User: The target is a pentapeptide repeat-containing protein from Xanthomonas.

Target sequence: MGEQVIRIQCQDGNVLELPVDVLAKADFTGGNFHRAVFTQENLEESDFSDADLRGSLLDGANLRRGVLKGARLMNALLVNAVMEGCDLRNSSLVGAVLDGADLRNSDLSDADIAFSSLKKADVRGAKFLCKRIESADLQGLVFDEATIFPDGWVPGRGMLE

Starting minibinder: DFDDYSEEDKIEMAEAVLKRLKKLYENGDPNDESFKRAYKVQELMYKSIFSGKKDSKKLKKLKKKIEEVIKKIKK

Co-folded model of the target and the binder:
Amino acid sequence: MGEQVIRIQCQDGNVLELPVDVLAKADFTGGNFHRAVFTQENLEESDFSDADLRGSLLDGANLRRGVLKGARLMNALLVNAVMEGCDLRNSSLVGAVLDGADLRNSDLSDADIAFSSLKKADVRGAKFLCKRIESADLQGLVFDEATIFPDGWVPGRGMLE
Amino acid sequence: DFDDYSEEDKIEMAEAVLKRLKKLYENGDPNDESFKRAYKVQELMYKSIFSGKKDSKKLKKLKKKIEEVIKKIKK
């Protein structure tokens, strides 16, 4: 019973053997996924709270409604990731690449986005209350009147241009 | 600065800066505006990582490697 193991490659050659039938809706809290390859995987509604995702590849991954609260995402690649409705509160996204990511209705309160790239990312309806926004590349950021920005921040100004 | 980050995390950040600068040097056109923006981000990140007074042996090695690539880009 529970004999299914999903194998996830890491960029260093290690293989993670995850005792789950599917990656969606899984409890990965506090897990070590350093440089893990999740490209295009279905991680919908999975819980990565406080997980180590430093340098991981999440390009095109489906993280819709996932929990990434307190996750360490330094240098992670999340190009075109589906992150609609994600809880990213208190995460570290320092140097992460989220170009084209779907962050609609996500909560980035107190997330550290220093030196990250969110070019053309979609933050409509998001709580974009992140730290160190001034050093992030926000060229082409998609937002609407429901998007909440840090006090005094105006999109399109001071974005390393 | 990143004084609130661990040594291990700063090493991870510095390794990423080095990798990204090498990619710019090898593949980029320095007259391109997208190149200039990408370079500027990495330069600022480099300065923030190494703004502290105490660098480990590994961080010092990474700093030197980063500076070597910066010199090549600016030639």

All structures and binding effects here are predictions from modelled interfaces, not measurements.

What do the binder substitutions R37K and M45Q do?

Model: They are predicted to be severely damaging. Arg37 only grazes the target, but Met45, also in helix 2, rests on target Gly95 and Phe115. The variant has no reliable pose, possibly because polar glutamine suits that greasy patch poorly.

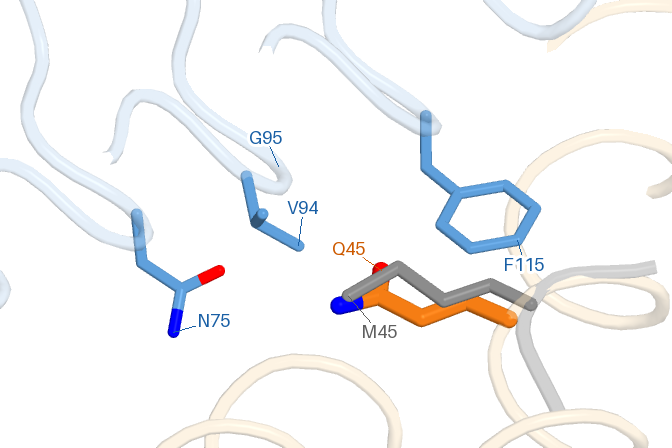
M45Q near target Val94, Gly95 and Phe115, with the old side chain gray, the new one orange and target residues blue. These views use one predicted model apiece and draw its polar contacts as dashes; the text follows the consensus of the predictions, so the two can differ.

User: What about M45Q with D4K?

Model: This too is predicted to be very damaging, with no dependable placement. Besides changing Met45, it reverses the charge of Asp4, which forms a salt bridge with target Arg132. Either substitution could be responsible.

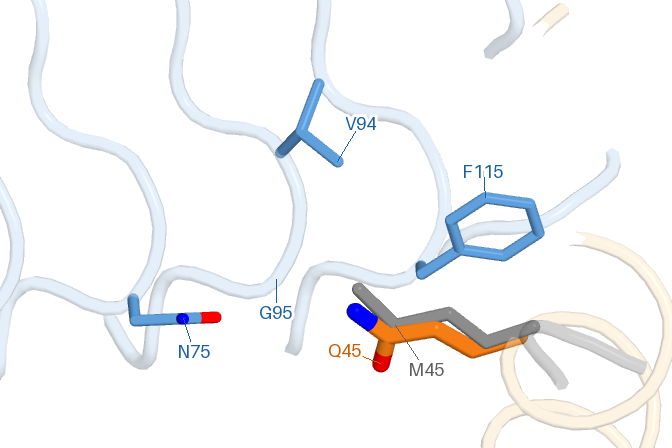
M45Q beside target Asn75, Val94, Gly95 and Phe115.

User: And D4Y, R20L and R37N?

Model: The trio is predicted to be highly damaging and leaves the pose uncertain. Tyrosine cannot keep Asp4's salt bridge, and leucine cannot replace the hydrogen bond from Arg20, in helix 1, to the target's Gly95 backbone.

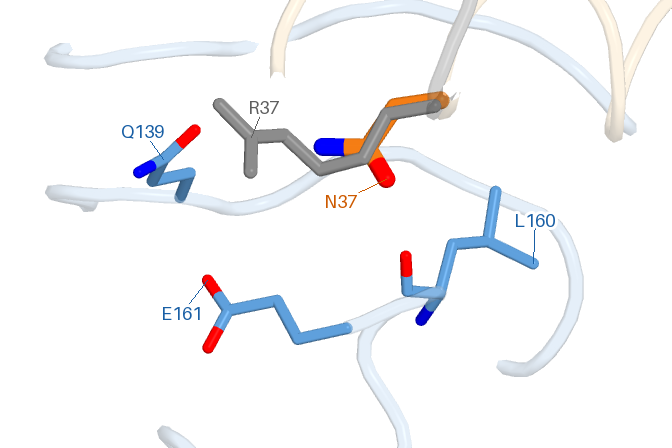
R37N, overlaid on the earlier pose, near target Gln139, Leu160 and Glu161.

User: How do F2L and S34D fare?

Model: They are predicted to be advantageous and enter the working design. In the opening loop, Phe2 packs against target Val94, Ala114, Phe115 and Arg132, while Leu2 keeps only Phe115. Asp34 brushes target Lys119, where serine had no stable partner. Binder Met13 gains target Met74 and Arg20 bonds to the target's Asn75 backbone, though Glu12 stops packing on target Arg54. Better seating of helix 1 may explain the gain.

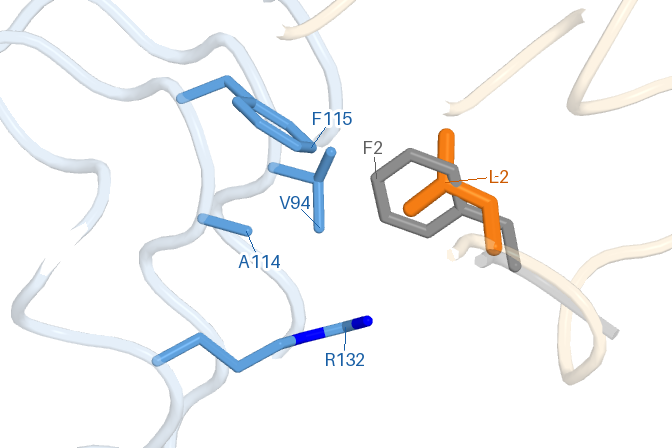
F2L with target Val94, Ala114, Phe115 and Arg132.

User: Next, Y5W with R37K?

Model: That step is predicted to be strongly damaging. Tyr5, in the opening loop, packs on target Met74, Ser92 and Val94 and hydrogen-bonds to Ser92 and Asp112; tryptophan retains only Val94. Arg37 now packs on target Asp137 and Gln139, with a salt bridge to Asp137, and lysine gives these up. Leu2 also leaves target Phe115.

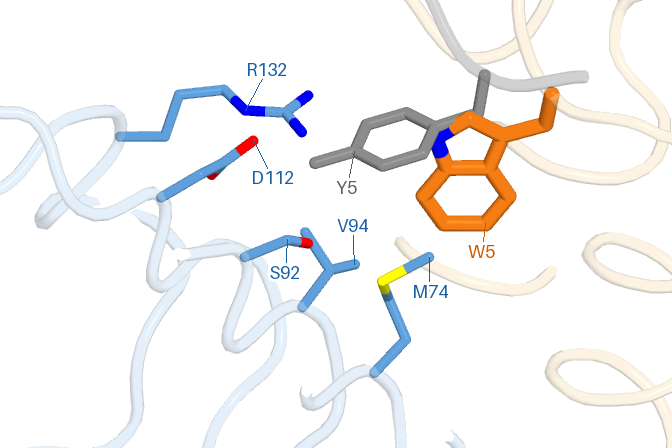
Y5W among target Met74, Ser92, Val94 and Asp112.

User: What of Y5N, R20T and R37N?

Model: Together they are predicted to be severely damaging, and no trustworthy pose emerges. All three side chains shorten, probably too much to reach Tyr5's hydrogen-bond partners, the target backbone that Arg20 holds, or target Asp137.

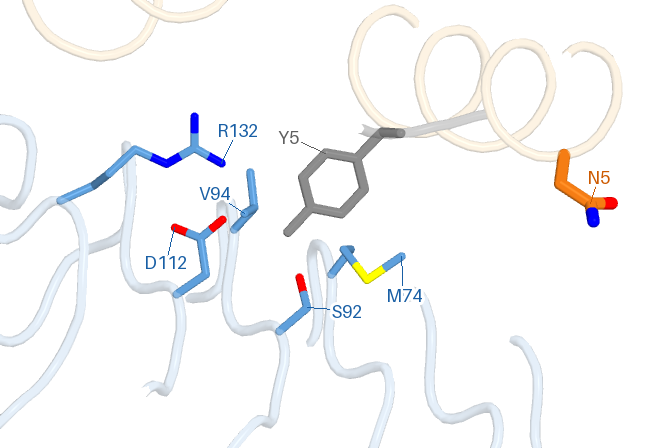
Y5N, overlaid on the earlier pose, near target Met74, Ser92 and Asp112.

User: And D34R with K40R?

Model: The pair is predicted to be damaging. In helix 2, Arg40 lies against target Leu160 just as lysine does, while Arg34 loses the light touch on target Lys119. Added positive charge near that lysine may be unfavorable, though the contacts explain little.

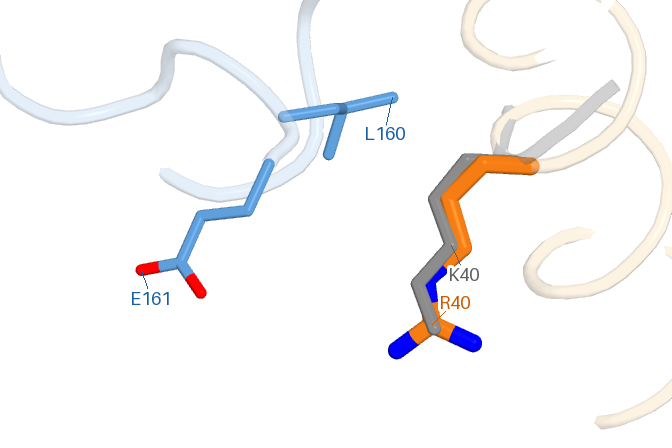
K40R beside target Leu160 and Glu161.

User: What happens with A16T and R37Y?

Model: The effect is predicted to be very damaging. Thr16, in helix 1, keeps alanine's packing on target Asn75 and adds a hydrogen bond, but Arg20 loses its bond to that residue's backbone. Tyr37 lies against target Asp137 and Leu160 without a salt bridge. The new bond apparently cannot offset the losses.

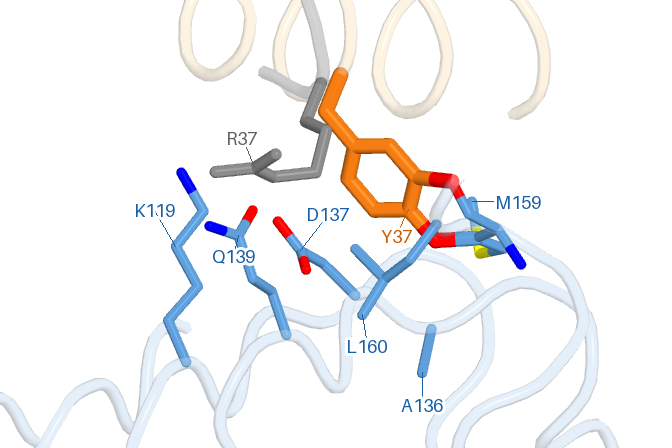
R37Y near target Asp137, Gln139 and Leu160.

User: D34I and V41E?

Model: These are predicted to be highly damaging, leaving no credible pose. Asp34 has little contact to lose, but Val41, in helix 2, packs on target Phe115 and Leu160, where a charge is likely costly.

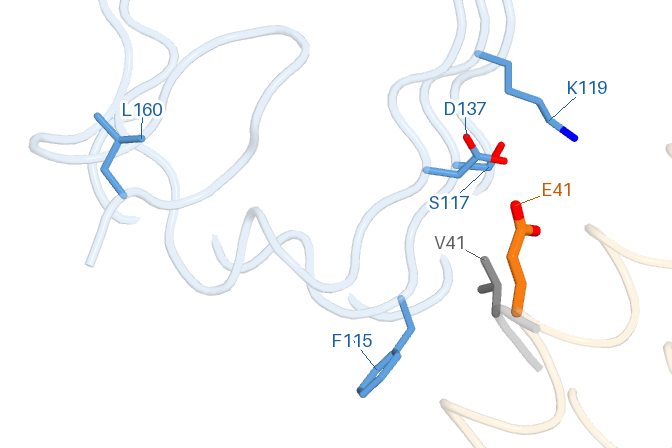
V41E near target Phe115, Asp137 and Leu160.

User: How about Y5F with D34Q?

Model: This step is predicted to be damaging. Lacking the hydroxyl, Phe5 loses the hydrogen bonds to target Ser92 and Asp112 and touches only Val94. Gln34 skims target Gln139 instead of Lys119, and Met13 loses target Met74. The hydroxyl probably helps anchor the ring.

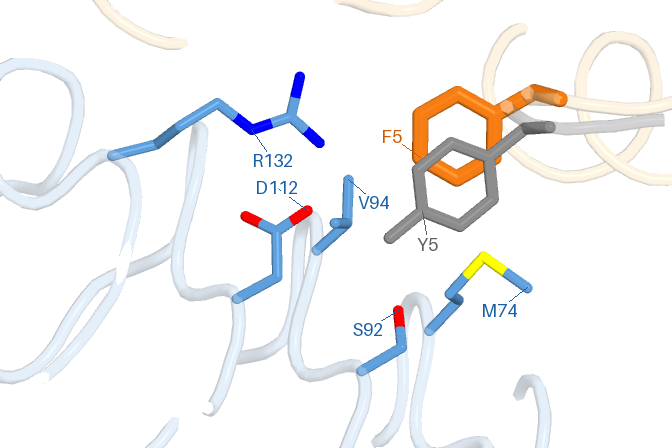
Y5F with target Ser92, Val94 and Asp112.

User: And Y5E with M45Q?

Model: The combination is predicted to be severely damaging, with its placement unresolved. Glutamate removes Tyr5's ring and would bring negative charge toward target Asp112, while glutamine again replaces the hydrophobic Met45.

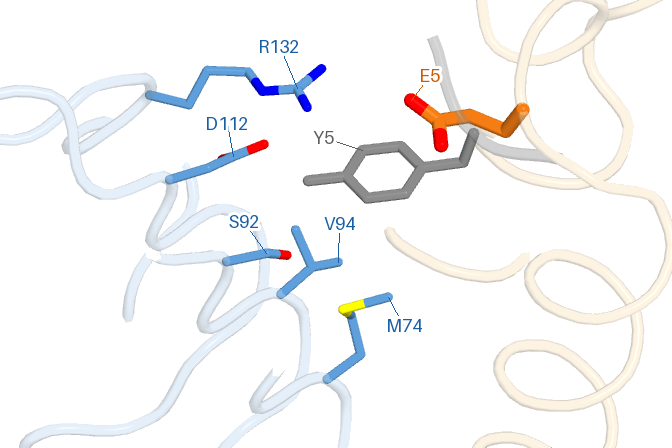
Y5E, overlaid on the earlier pose, near target Met74, Ser92 and Asp112.

User: What do E12D and L44F do?

Model: They are predicted to be damaging. Asp12, in helix 1, preserves glutamate's hydrogen bond to target His34 and salt bridge with Arg35. Phe44, in helix 2, keeps leucine's contact with target Phe115 and adds Met159. The contacts do not explain the decline.

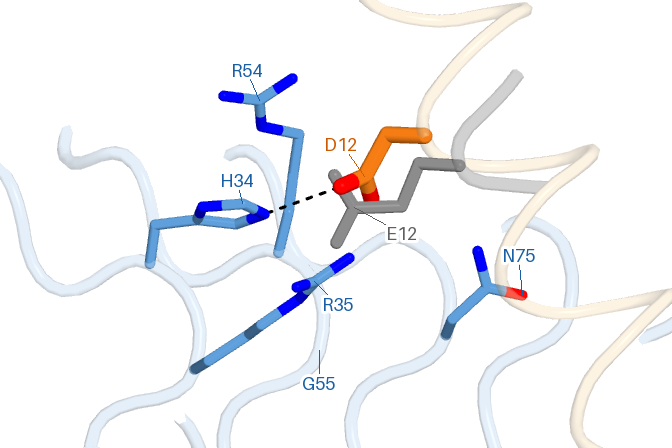
E12D near target His34, Arg35 and Arg54.

User: And E12D with R37K?

Model: That pair is predicted to be tolerated, with essentially no change, so the working design stays. Asp12 again holds target His34 and Arg35, and also touches Arg54. Lys37 trades the salt bridge with target Asp137 for a hydrogen bond to Gln139. This suggests that L44F and Y5W were the greater burdens in their steps.

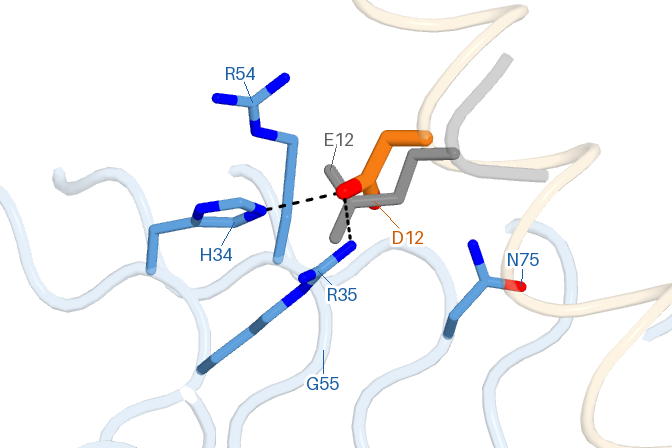
E12D beside target His34, Arg35, Arg54 and Asn75.

User: What about Y39L and M45Y?

Model: They are predicted to be advantageous, and both carry forward. Position 39 has no lasting target contact before or after. Tyr45 keeps methionine's packing on target Gly95 and Phe115, adds Val94, and hydrogen-bonds to Asn75. A hydrophobic ring with a polar tip plausibly suits this patch, although Y39L may contribute.

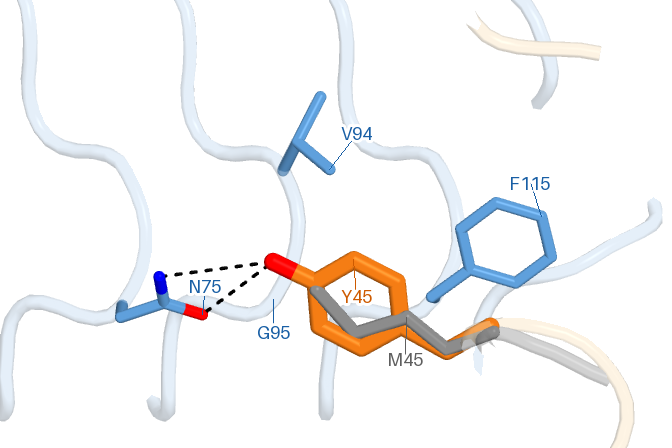
M45Y with target Asn75, Val94, Gly95 and Phe115.

User: L2R and E15D?

Model: These are predicted to be strongly damaging, and the pose becomes unreliable. Arginine replaces Leu2's hydrophobic contact with target Phe115 and would put positive charge near Arg132. Shortening Glu15, in helix 1, may strain its salt bridge with target Arg35.

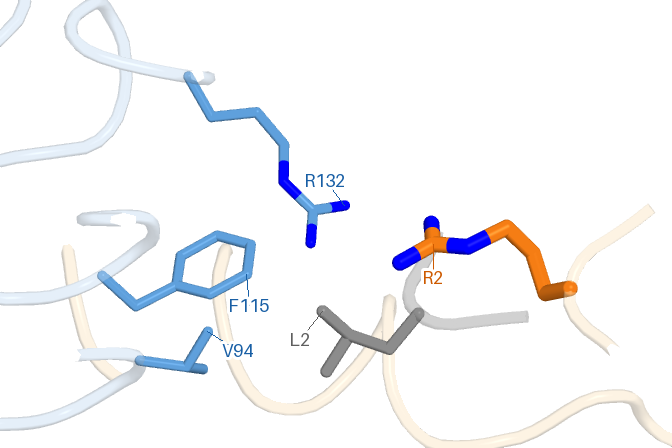
L2R, overlaid on the earlier pose, near target Val94, Phe115 and Arg132.

User: How do E12Y and R20L fare?

Model: They are predicted to be very damaging, with no convincing pose. Tyrosine lacks the charge with which Glu12 now pairs with target Arg35 and Arg54, and leucine cannot make Arg20's hydrogen bonds to the target backbone.

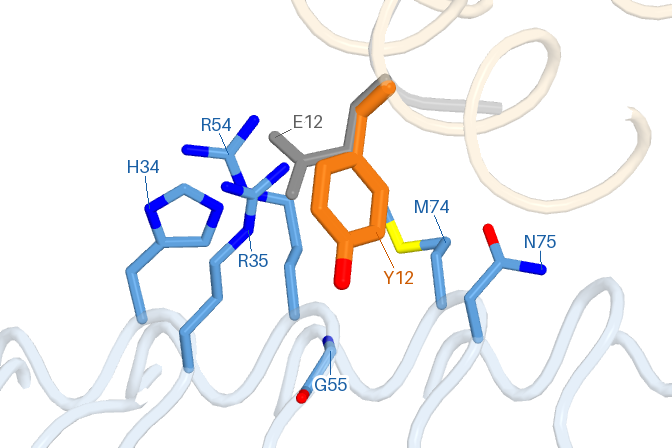
E12Y near target His34, Arg35 and Arg54.

User: And L44M, D55Y and K75Q?

Model: This trio is predicted to be advantageous and joins the working design. Met44 stays on target Phe115 and also reaches Ser135, perhaps because its flexible chain fits better, while Asp9 stops packing on target Met74. Binder loop positions 55 and 75 have no persistent target contact either way, but indirect effects remain possible.

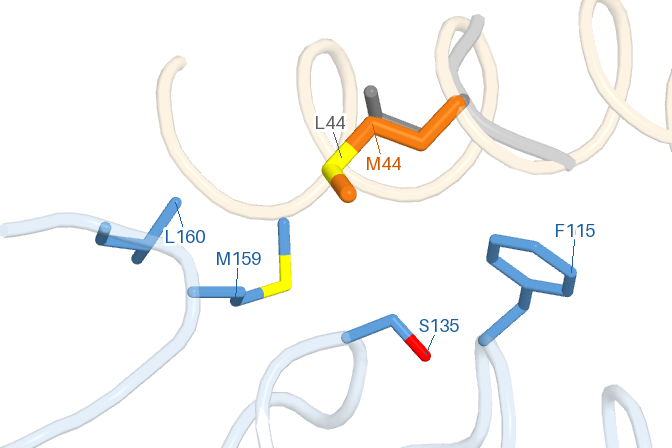
L44M with target Phe115, Ser135, Met159 and Leu160.

User: What about L2F, D9N and D34E?

Model: The step is predicted to be severely damaging, without a dependable pose. Phe2 restores the starting residue, and Glu34 keeps its charge. The likeliest cause is neutralizing Asp9, in helix 1, which forms salt bridges with target Arg54 and Arg72.

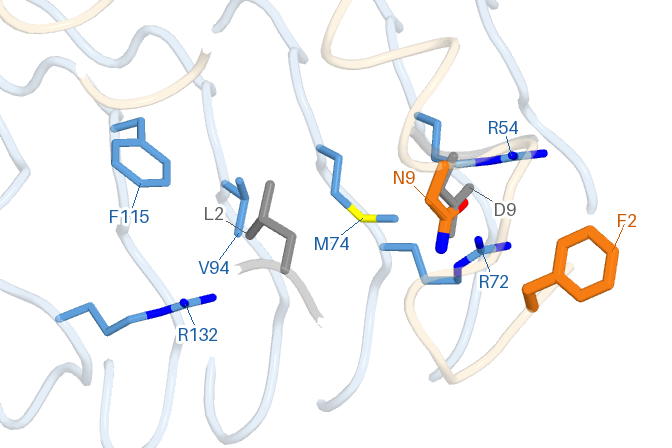
D9N and L2F, overlaid on the earlier pose, near target Arg54, Arg72 and Phe115.

User: Which design is best overall?

Model: The one carrying F2L, S34D, Y39L, L44M, M45Y, D55Y and K75Q. It is predicted to bind far better than the start, with a confidently modelled interface.

Final sequence: DLDDYSEEDKIEMAEAVLKRLKKLYENGDPNDEDFKRALKVQEMYYKSIFSGKKYSKKLKKLKKKIEEVIKKIKQ

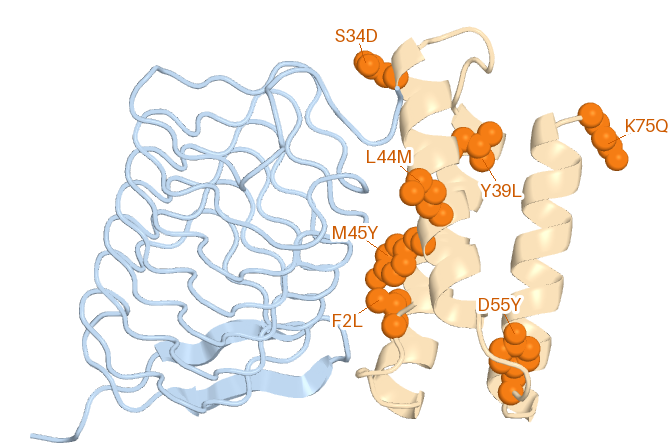
The final complex, with the target pale blue, the binder pale orange and side chains that differ from the start as orange spheres.

User: What does this target want from a binder?

Model: Substitutions always came in groups, so individual roles are inferred. The predictions favor hydrophobic cover for target Phe115, Val94 and Met74, supplied by binder Leu2, Met13, Val41, Met44 and Tyr45, with Ser48 alongside. Tyrosine suits positions 5 and 45, where its ring packs and its hydroxyl finds a partner: target Ser92 and Asp112 for the first, Asn75 for the second.

They also favor acidic residues at binder positions 9, 12 and 15, facing target Arg35, Arg54 and Arg72, with aspartate or glutamate acceptable at 12. Arg20 holds the target's Gly95 backbone, and a long basic side chain at 37 reaches target Asp137 or Gln139.

The predictions argue against charge at binder positions 2 and 41, glutamine at 45 and phenylalanine at 44, and against replacing Tyr5 or Arg20 or neutralizing the acids of helix 1.